# Side-chain swaps in a minibinder against a Wallemia UBC core domain-containing protein

Target sequence: MSFLATKRLSKELKDLNDKGCPTGIQLLQSDDLHKWIFELEAYDSIYSDDKLALMFRFSGQYPIDSPAVQFVVGELEGATYKAPVHPHVYSNGHICASILSDGWSPVLNVSAVCLTIQSSMSHEFTQTSLSSHSVLTSCKSKQLPPDNDRYVARAPENPKKTRWEFHDDTV

Starting minibinder sequence: QEEEEAEEIRAFIQFLIELVADEEDKEEAFEEIEEDFEAYVRKKKFSESVRARARRMADEFRREYLR

The target was a UBC core domain-containing protein from Wallemia, possibly a single domain of it. The site comprised helical residues F3, L4, K7, R8 and K11, and loop residues P63, I64, D65, W104, S105, P106 and V107. The starting binder, 67 residues in three helices, could not be placed reliably on the target.

However plausible they seem, all structures and binding effects described here were predicted, not measured. In each trial, a script made swaps in the binder, working from the best design so far, and the result was compared with that design.

## Trial 1: V to A at position 20

Binder V20, in helix 1, had no assignable contacts. Shortening it to alanine was computed to be unfavorable, and the swap was dropped. The binder's placement remained uncertain, so contacts could not explain the result.

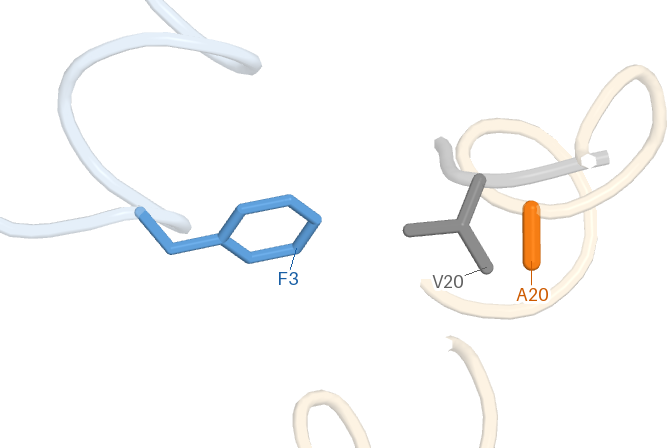
V to A at position 20 near target F3, with the old side chain gray, the new one orange and the target blue. Only one of the repeated predictions is pictured each time, with dashes for its possible hydrogen bonds; the text goes by what most predictions agree on, which may be fewer bonds.

## Trial 2: E to D at position 5, Y to F at position 40

Neither E5 in binder helix 1 nor Y40 in helix 2 had a known partner. The modelled interaction was essentially unchanged, and the starting design was retained. Shortening the acid and removing the ring hydroxyl did not settle the binder on the target.

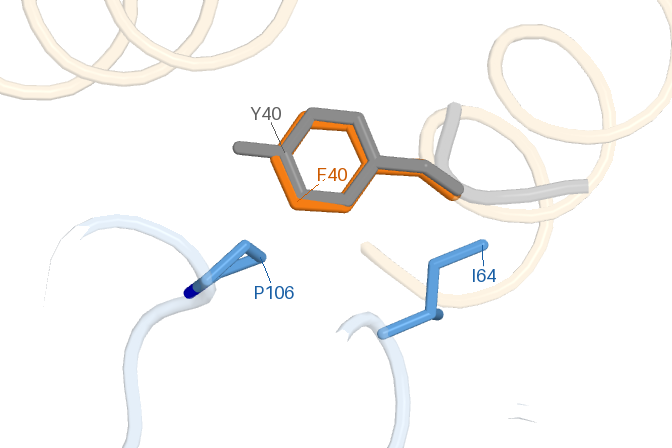
Y to F at position 40, with target I64 and P106.

## Trial 3: F to Y at position 15, L to F at position 19, E to D at position 23

Binder F15 and L19 lay in helix 1 and E23 in the following loop, all without defined contacts. The modelled interaction got weaker, and the swaps were discarded. No dependable structure emerged to suggest why.

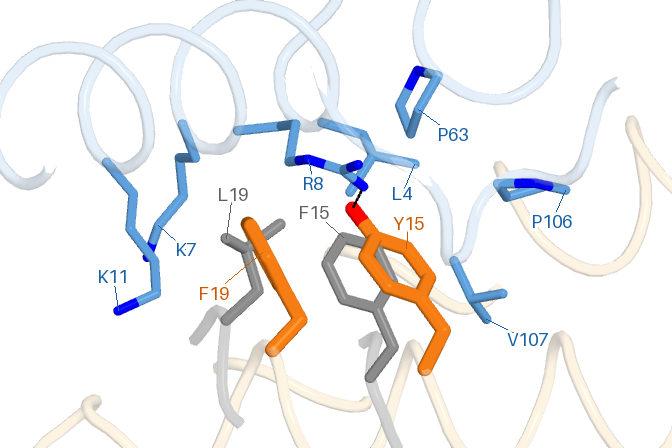
F to Y at position 15 and L to F at position 19, with target L4, K7, R8, K11, P63, P106 and V107.

## Trial 4: Q to S at position 1, E to S at position 34, E to D at position 64

These swaps replaced the binder's terminal Q1, E34 in helix 2 and E64 in helix 3, none with an established partner. They were computed to be roughly neutral and were not kept. The binder still lacked a clear position.

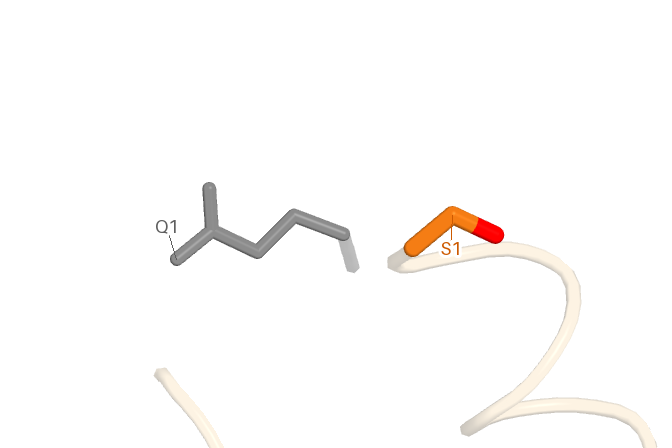
Q to S at position 1, with no target residue near enough to draw.

## Trial 5: F to I at position 15, E to I at position 32, Y to F at position 40

Contacts were likewise undefined for binder F15 in helix 1 and for E32 and Y40 in helix 2. The modelled interaction got stronger, and all three swaps were carried forward.

The binder now had a defined position, with I15 against target V107, I32 against target F3, and F40 against target I64 and P106. Matching nonpolar side chains to these nonpolar surfaces probably helped. No swap could be credited alone, although F40 had not sufficed in trial 2.

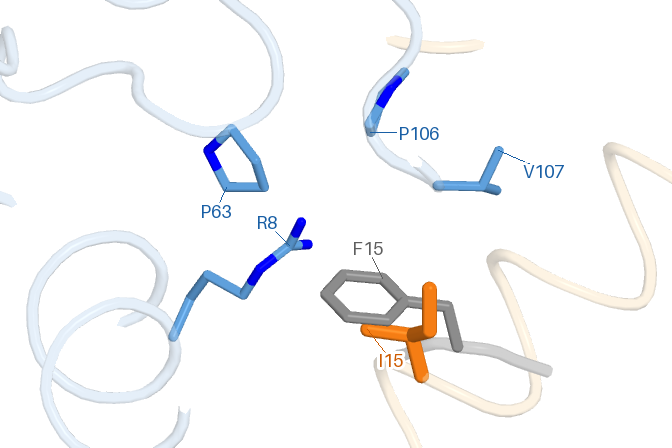
F to I at position 15, with target R8, P63, P106 and V107.

## Trial 6: E to T at position 8, I to Y at position 15

In binder helix 1, E8 hydrogen-bonded to target S105 and I15 rested on target V107. Replacing them was computed to be strongly unfavorable, so both were restored. The variant could no longer be placed reliably. Threonine may have been too short for the hydrogen bond, or tyrosine too bulky beside target V107.

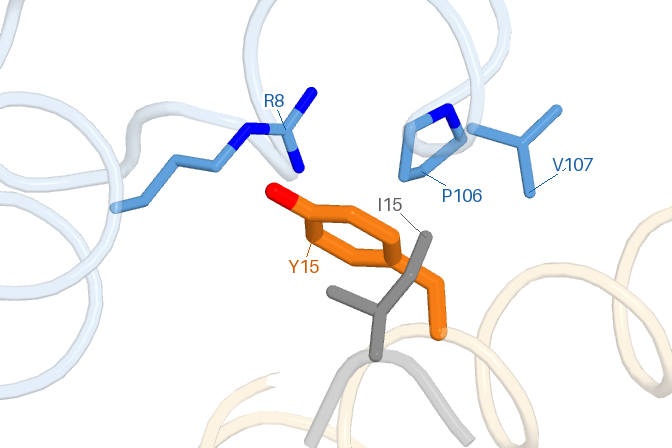
I to Y at position 15, with target R8, P106 and V107.

## Trial 7: E to Q at position 8

Binder E8, the hydrogen-bond partner of target S105, became a neutral amide of similar size. The modelled interaction got weaker, and glutamate stayed. Q8 made no lasting contact with the target, suggesting that length was not enough and that a charged carboxylate was the better hydrogen-bond acceptor here.

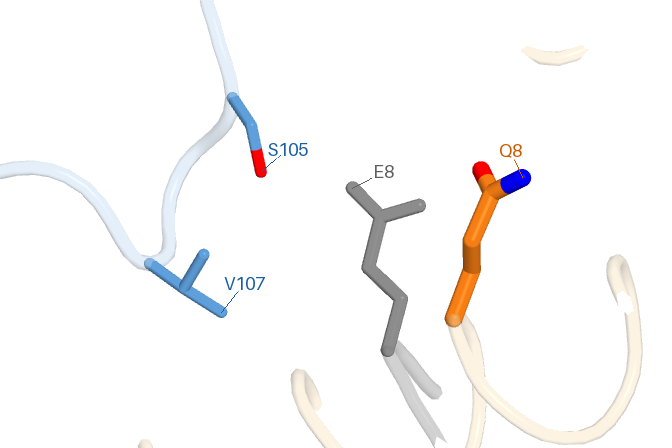
E to Q at position 8, with target S105 and V107.

## Trial 8: I to V at position 15, E to N at position 23

Binder I15 contacted target V107, while E23 lay against target F3 and formed a salt bridge with target K7. The swaps left the modelled interaction much weaker and were rejected. The binder's position became uncertain, perhaps because valine offered less nonpolar surface, because neutral asparagine could not form the salt bridge, or both.

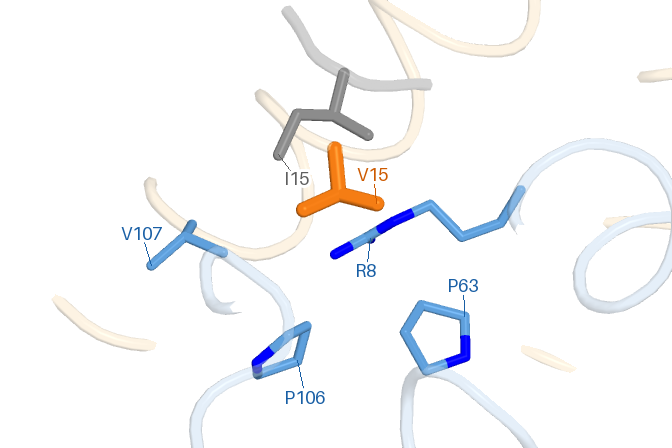
I to V at position 15, with target R8, P63, P106 and V107.

## Trial 9: L to E at position 16

Binder L16, in helix 1, sat against target L4. Swapping it for glutamate was computed to be strongly favorable, and E16 entered the best design so far.

E16 only grazed target L4. Elsewhere, binder I32 gained contact with target L4, and binder D22 lost a salt bridge to target K7. These contacts did not readily explain so large a gain. The negative charge may have complemented the target helix bearing K7, R8 and K11, or removing leucine may have let the binder settle differently.

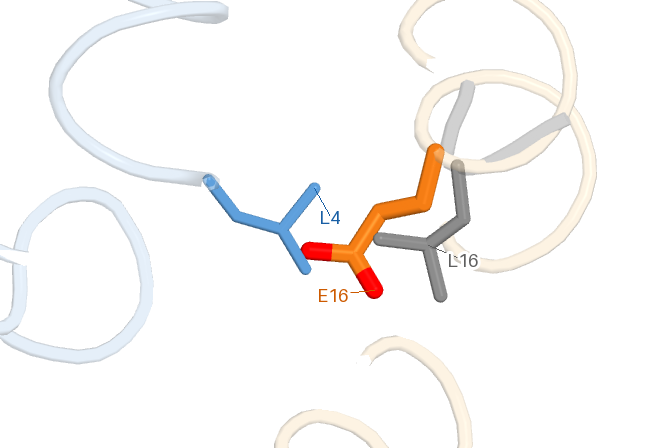
L to E at position 16, with target L4.

## Trial 10: L to F at position 19, D to N at position 36, F to Y at position 40

Binder L19 lay along target K7, R8 and K11. In helix 2, D36 touched target L4, and F40 covered target I64 and P106. The modelled interaction got far weaker, and none of the swaps was kept. No reliable placement remained. Crowding at position 19 or a hydroxyl against nonpolar surface at position 40 could have contributed, as could the lost charge at position 36.

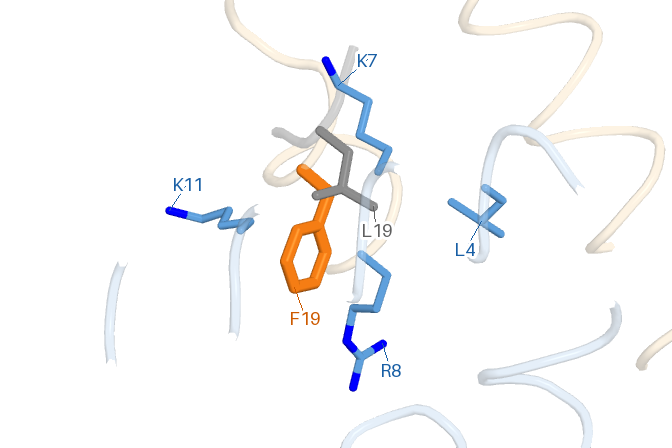
L to F at position 19, with target L4, K7, R8 and K11.

## Trial 11: E to Q at position 8, I to E at position 15, D to P at position 36

Binder E8, I15 and D36 contacted target S105, V107 and L4, respectively. The combination was computed to be highly unfavorable and was discarded, the binder having lost its defined position. Q8 had already been unfavorable alone. In addition, E15 probably put a charge against nonpolar surface, and proline may have distorted helix 2.

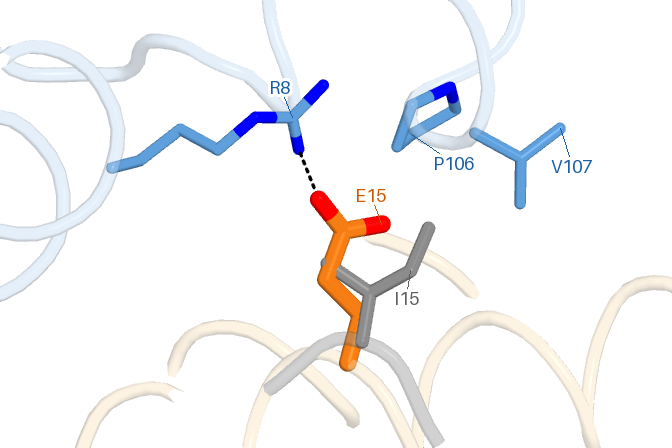
I to E at position 15, with target R8, P106 and V107.

## Trial 12: I to F at position 32, K to Y at position 44

In binder helix 2, I32 rested on target F3 and L4, whereas K44 only brushed target W104. With these swaps the modelled interaction got stronger, and both were carried forward.

F32 kept the same partners, while Y44 hydrogen-bonded to the backbone of target I64 and lay against target P106. Either ring may have buried more nonpolar surface, but their contributions were not separated.

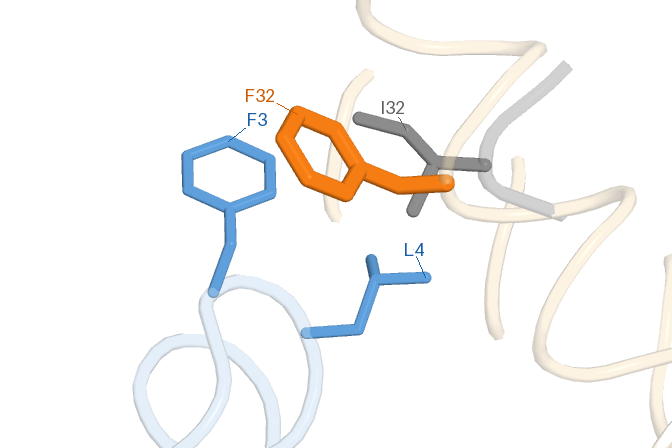
I to F at position 32, with target F3 and L4.

## Trial 13: F to I at position 32, K to H at position 43, Y to R at position 44

Binder F32 and Y44 held the contacts just described, and neighboring K43 touched target I64 and formed a salt bridge with target D65. The swaps were computed to be unfavorable and were dropped.

I32 still reached target F3 and L4. H43 touched target I64 without the salt bridge, and R44 found no stable partner. The lost contacts with the target's loops were a plausible cause, though a poorer fit at position 32 was also possible.

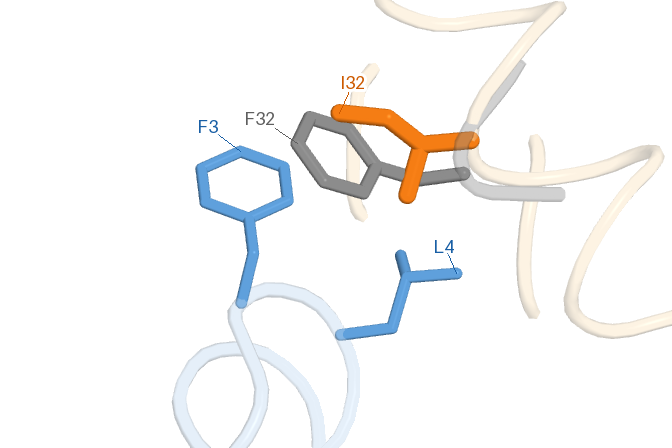
F to I at position 32, with target F3 and L4.

## Trial 14: E to D at position 3, F to L at position 32, Y to R at position 44

Binder E3, in helix 1, had no persistent partner; F32 touched target F3 and L4, and Y44 engaged target I64 and P106. The modelled interaction stayed about the same, so the best design so far was retained.

D3 remained unengaged, L32 kept the contacts of F32, and R44 merely skimmed target W104. Leucine thus seemed adequate and Y44 dispensable, hinting that the decline in trial 13 owed more to H43 or I32 than to R44.

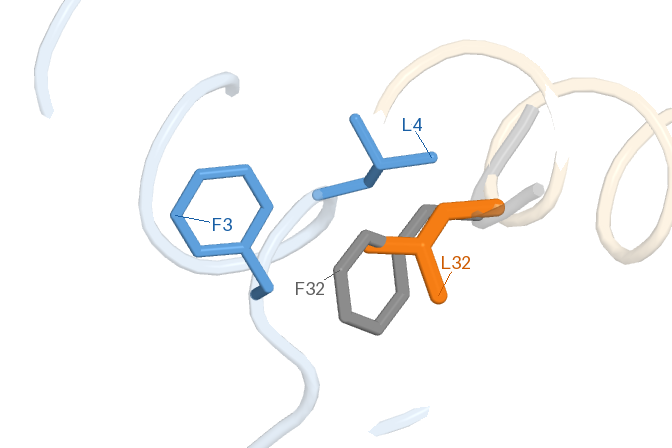
F to L at position 32, with target F3 and L4.

## Trial 15: E to Y at position 23, D to M at position 36

Binder E23 touched target F3 and paired with target K7, while D36 contacted target L4. The swaps were computed to be very unfavorable and were rejected.

Y23 stayed against target F3 but lacked the salt bridge, and M36 reached target I64 as well as L4. The added nonpolar contact apparently could not offset the removal of acids near a positively charged target helix.

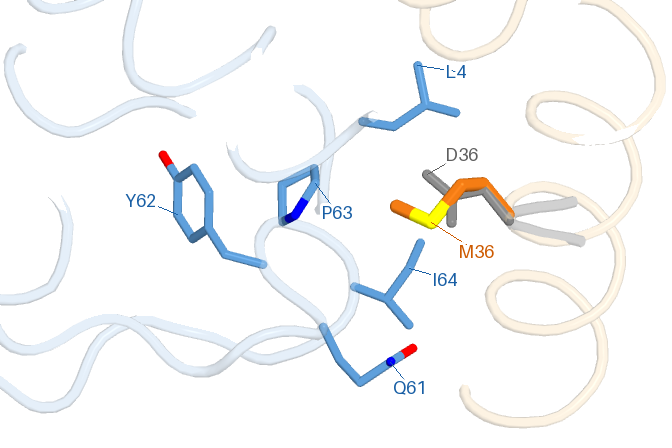
D to M at position 36, with target L4, Q61, Y62, P63 and I64.

## Trial 16: E to N at position 8, L to V at position 19, D to E at position 36

Binder E8 hydrogen-bonded to target S105 and by now also touched target V107. L19 spanned target K7, R8 and K11, and D36 met target L4. The modelled interaction got weaker, and the swaps were not kept.

N8 lost the hydrogen bond and scarcely reached target V107, V19 lost target K11, and E36 added target I64. Elsewhere, target R8 gained contact with binder I15 and a salt bridge with binder E16, while binder I33 met target L4. Shorter reach at positions 8 and 19 may have outweighed these gains.

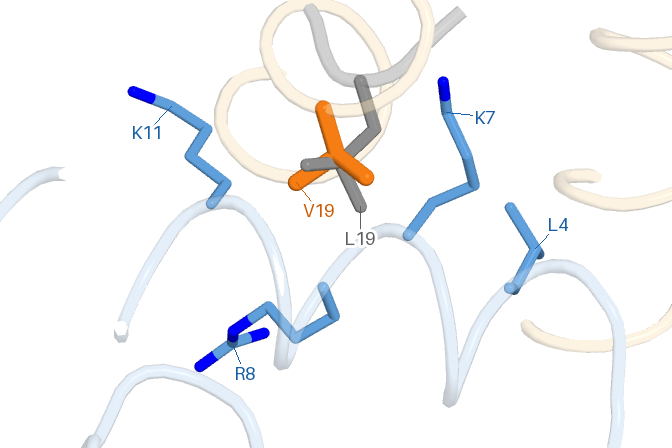
L to V at position 19, with target L4, K7, R8 and K11.

## Trial 17: E to R at position 16

Binder E16 made only glancing contact with target L4. On reversal of its charge, the modelled interaction got much weaker, and glutamate was retained. The R16 variant had no dependable placement. The order of glutamate over leucine over arginine was consistent with a preference for negative charge near target K7, R8 and K11, although arginine's bulk may also have mattered.

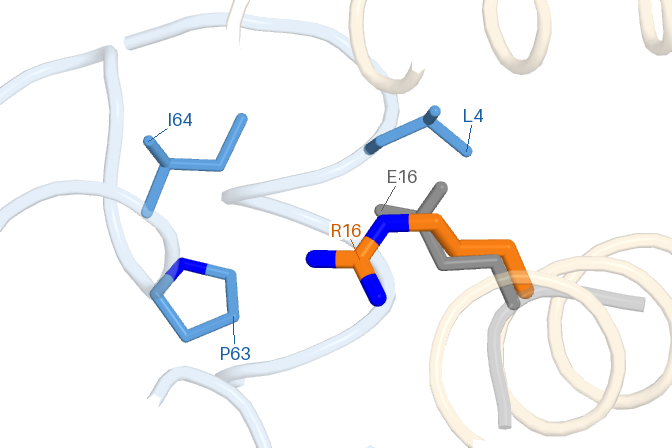
E to R at position 16, with target L4, P63 and I64.

## The final design and what the predictions favored

Final sequence: QEEEEAEEIRAFIQIEIELVADEEDKEEAFEFIEEDFEAFVRKYKFSESVRARARRMADEFRREYLR

The overall best design came from trial 12 and differed from the start by carrying I15, E16, F32, F40 and Y44. Its modelled interaction was far stronger, and its interface was predicted with confidence.

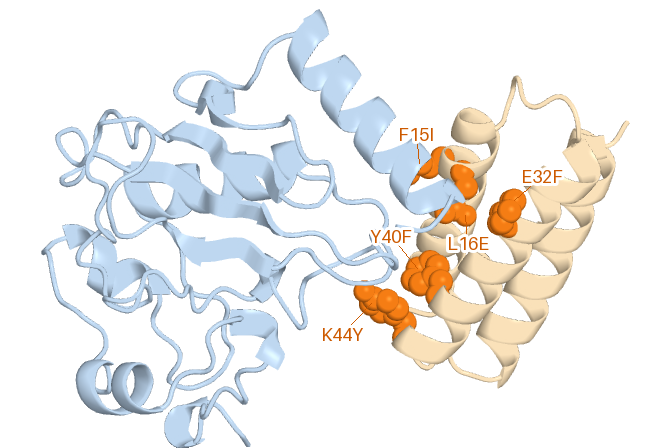
The final complex, with the target pale blue, the binder pale orange and side chains that differ from the start as orange spheres.

The predictions favored a nonpolar binder face: F12 and F40 against target I64 and P106, I15 against target V107, L19 along target K7, R8 and K11, and phenylalanine or leucine at position 32 against target F3 and L4. These preferences were inferred from contacts and combined swaps, and F12 was never varied.

Around that face, they favored acidic residues. Single swaps supported binder E8, which hydrogen-bonded to target S105, and E16, despite its minimal contact. Combined swaps suggested keeping E23 for target K7, D36 beside target L4, and the basic K43 for target D65. Binder Y44 added a hydrogen bond to the target backbone but appeared replaceable.

The predictions argued most directly against arginine at position 16 and glutamine at position 8. Less directly, they disfavored aromatic, smaller or charged residues at position 15, resizing L19, proline within helix 2, and trading the acids at positions 23 and 36 for uncharged side chains.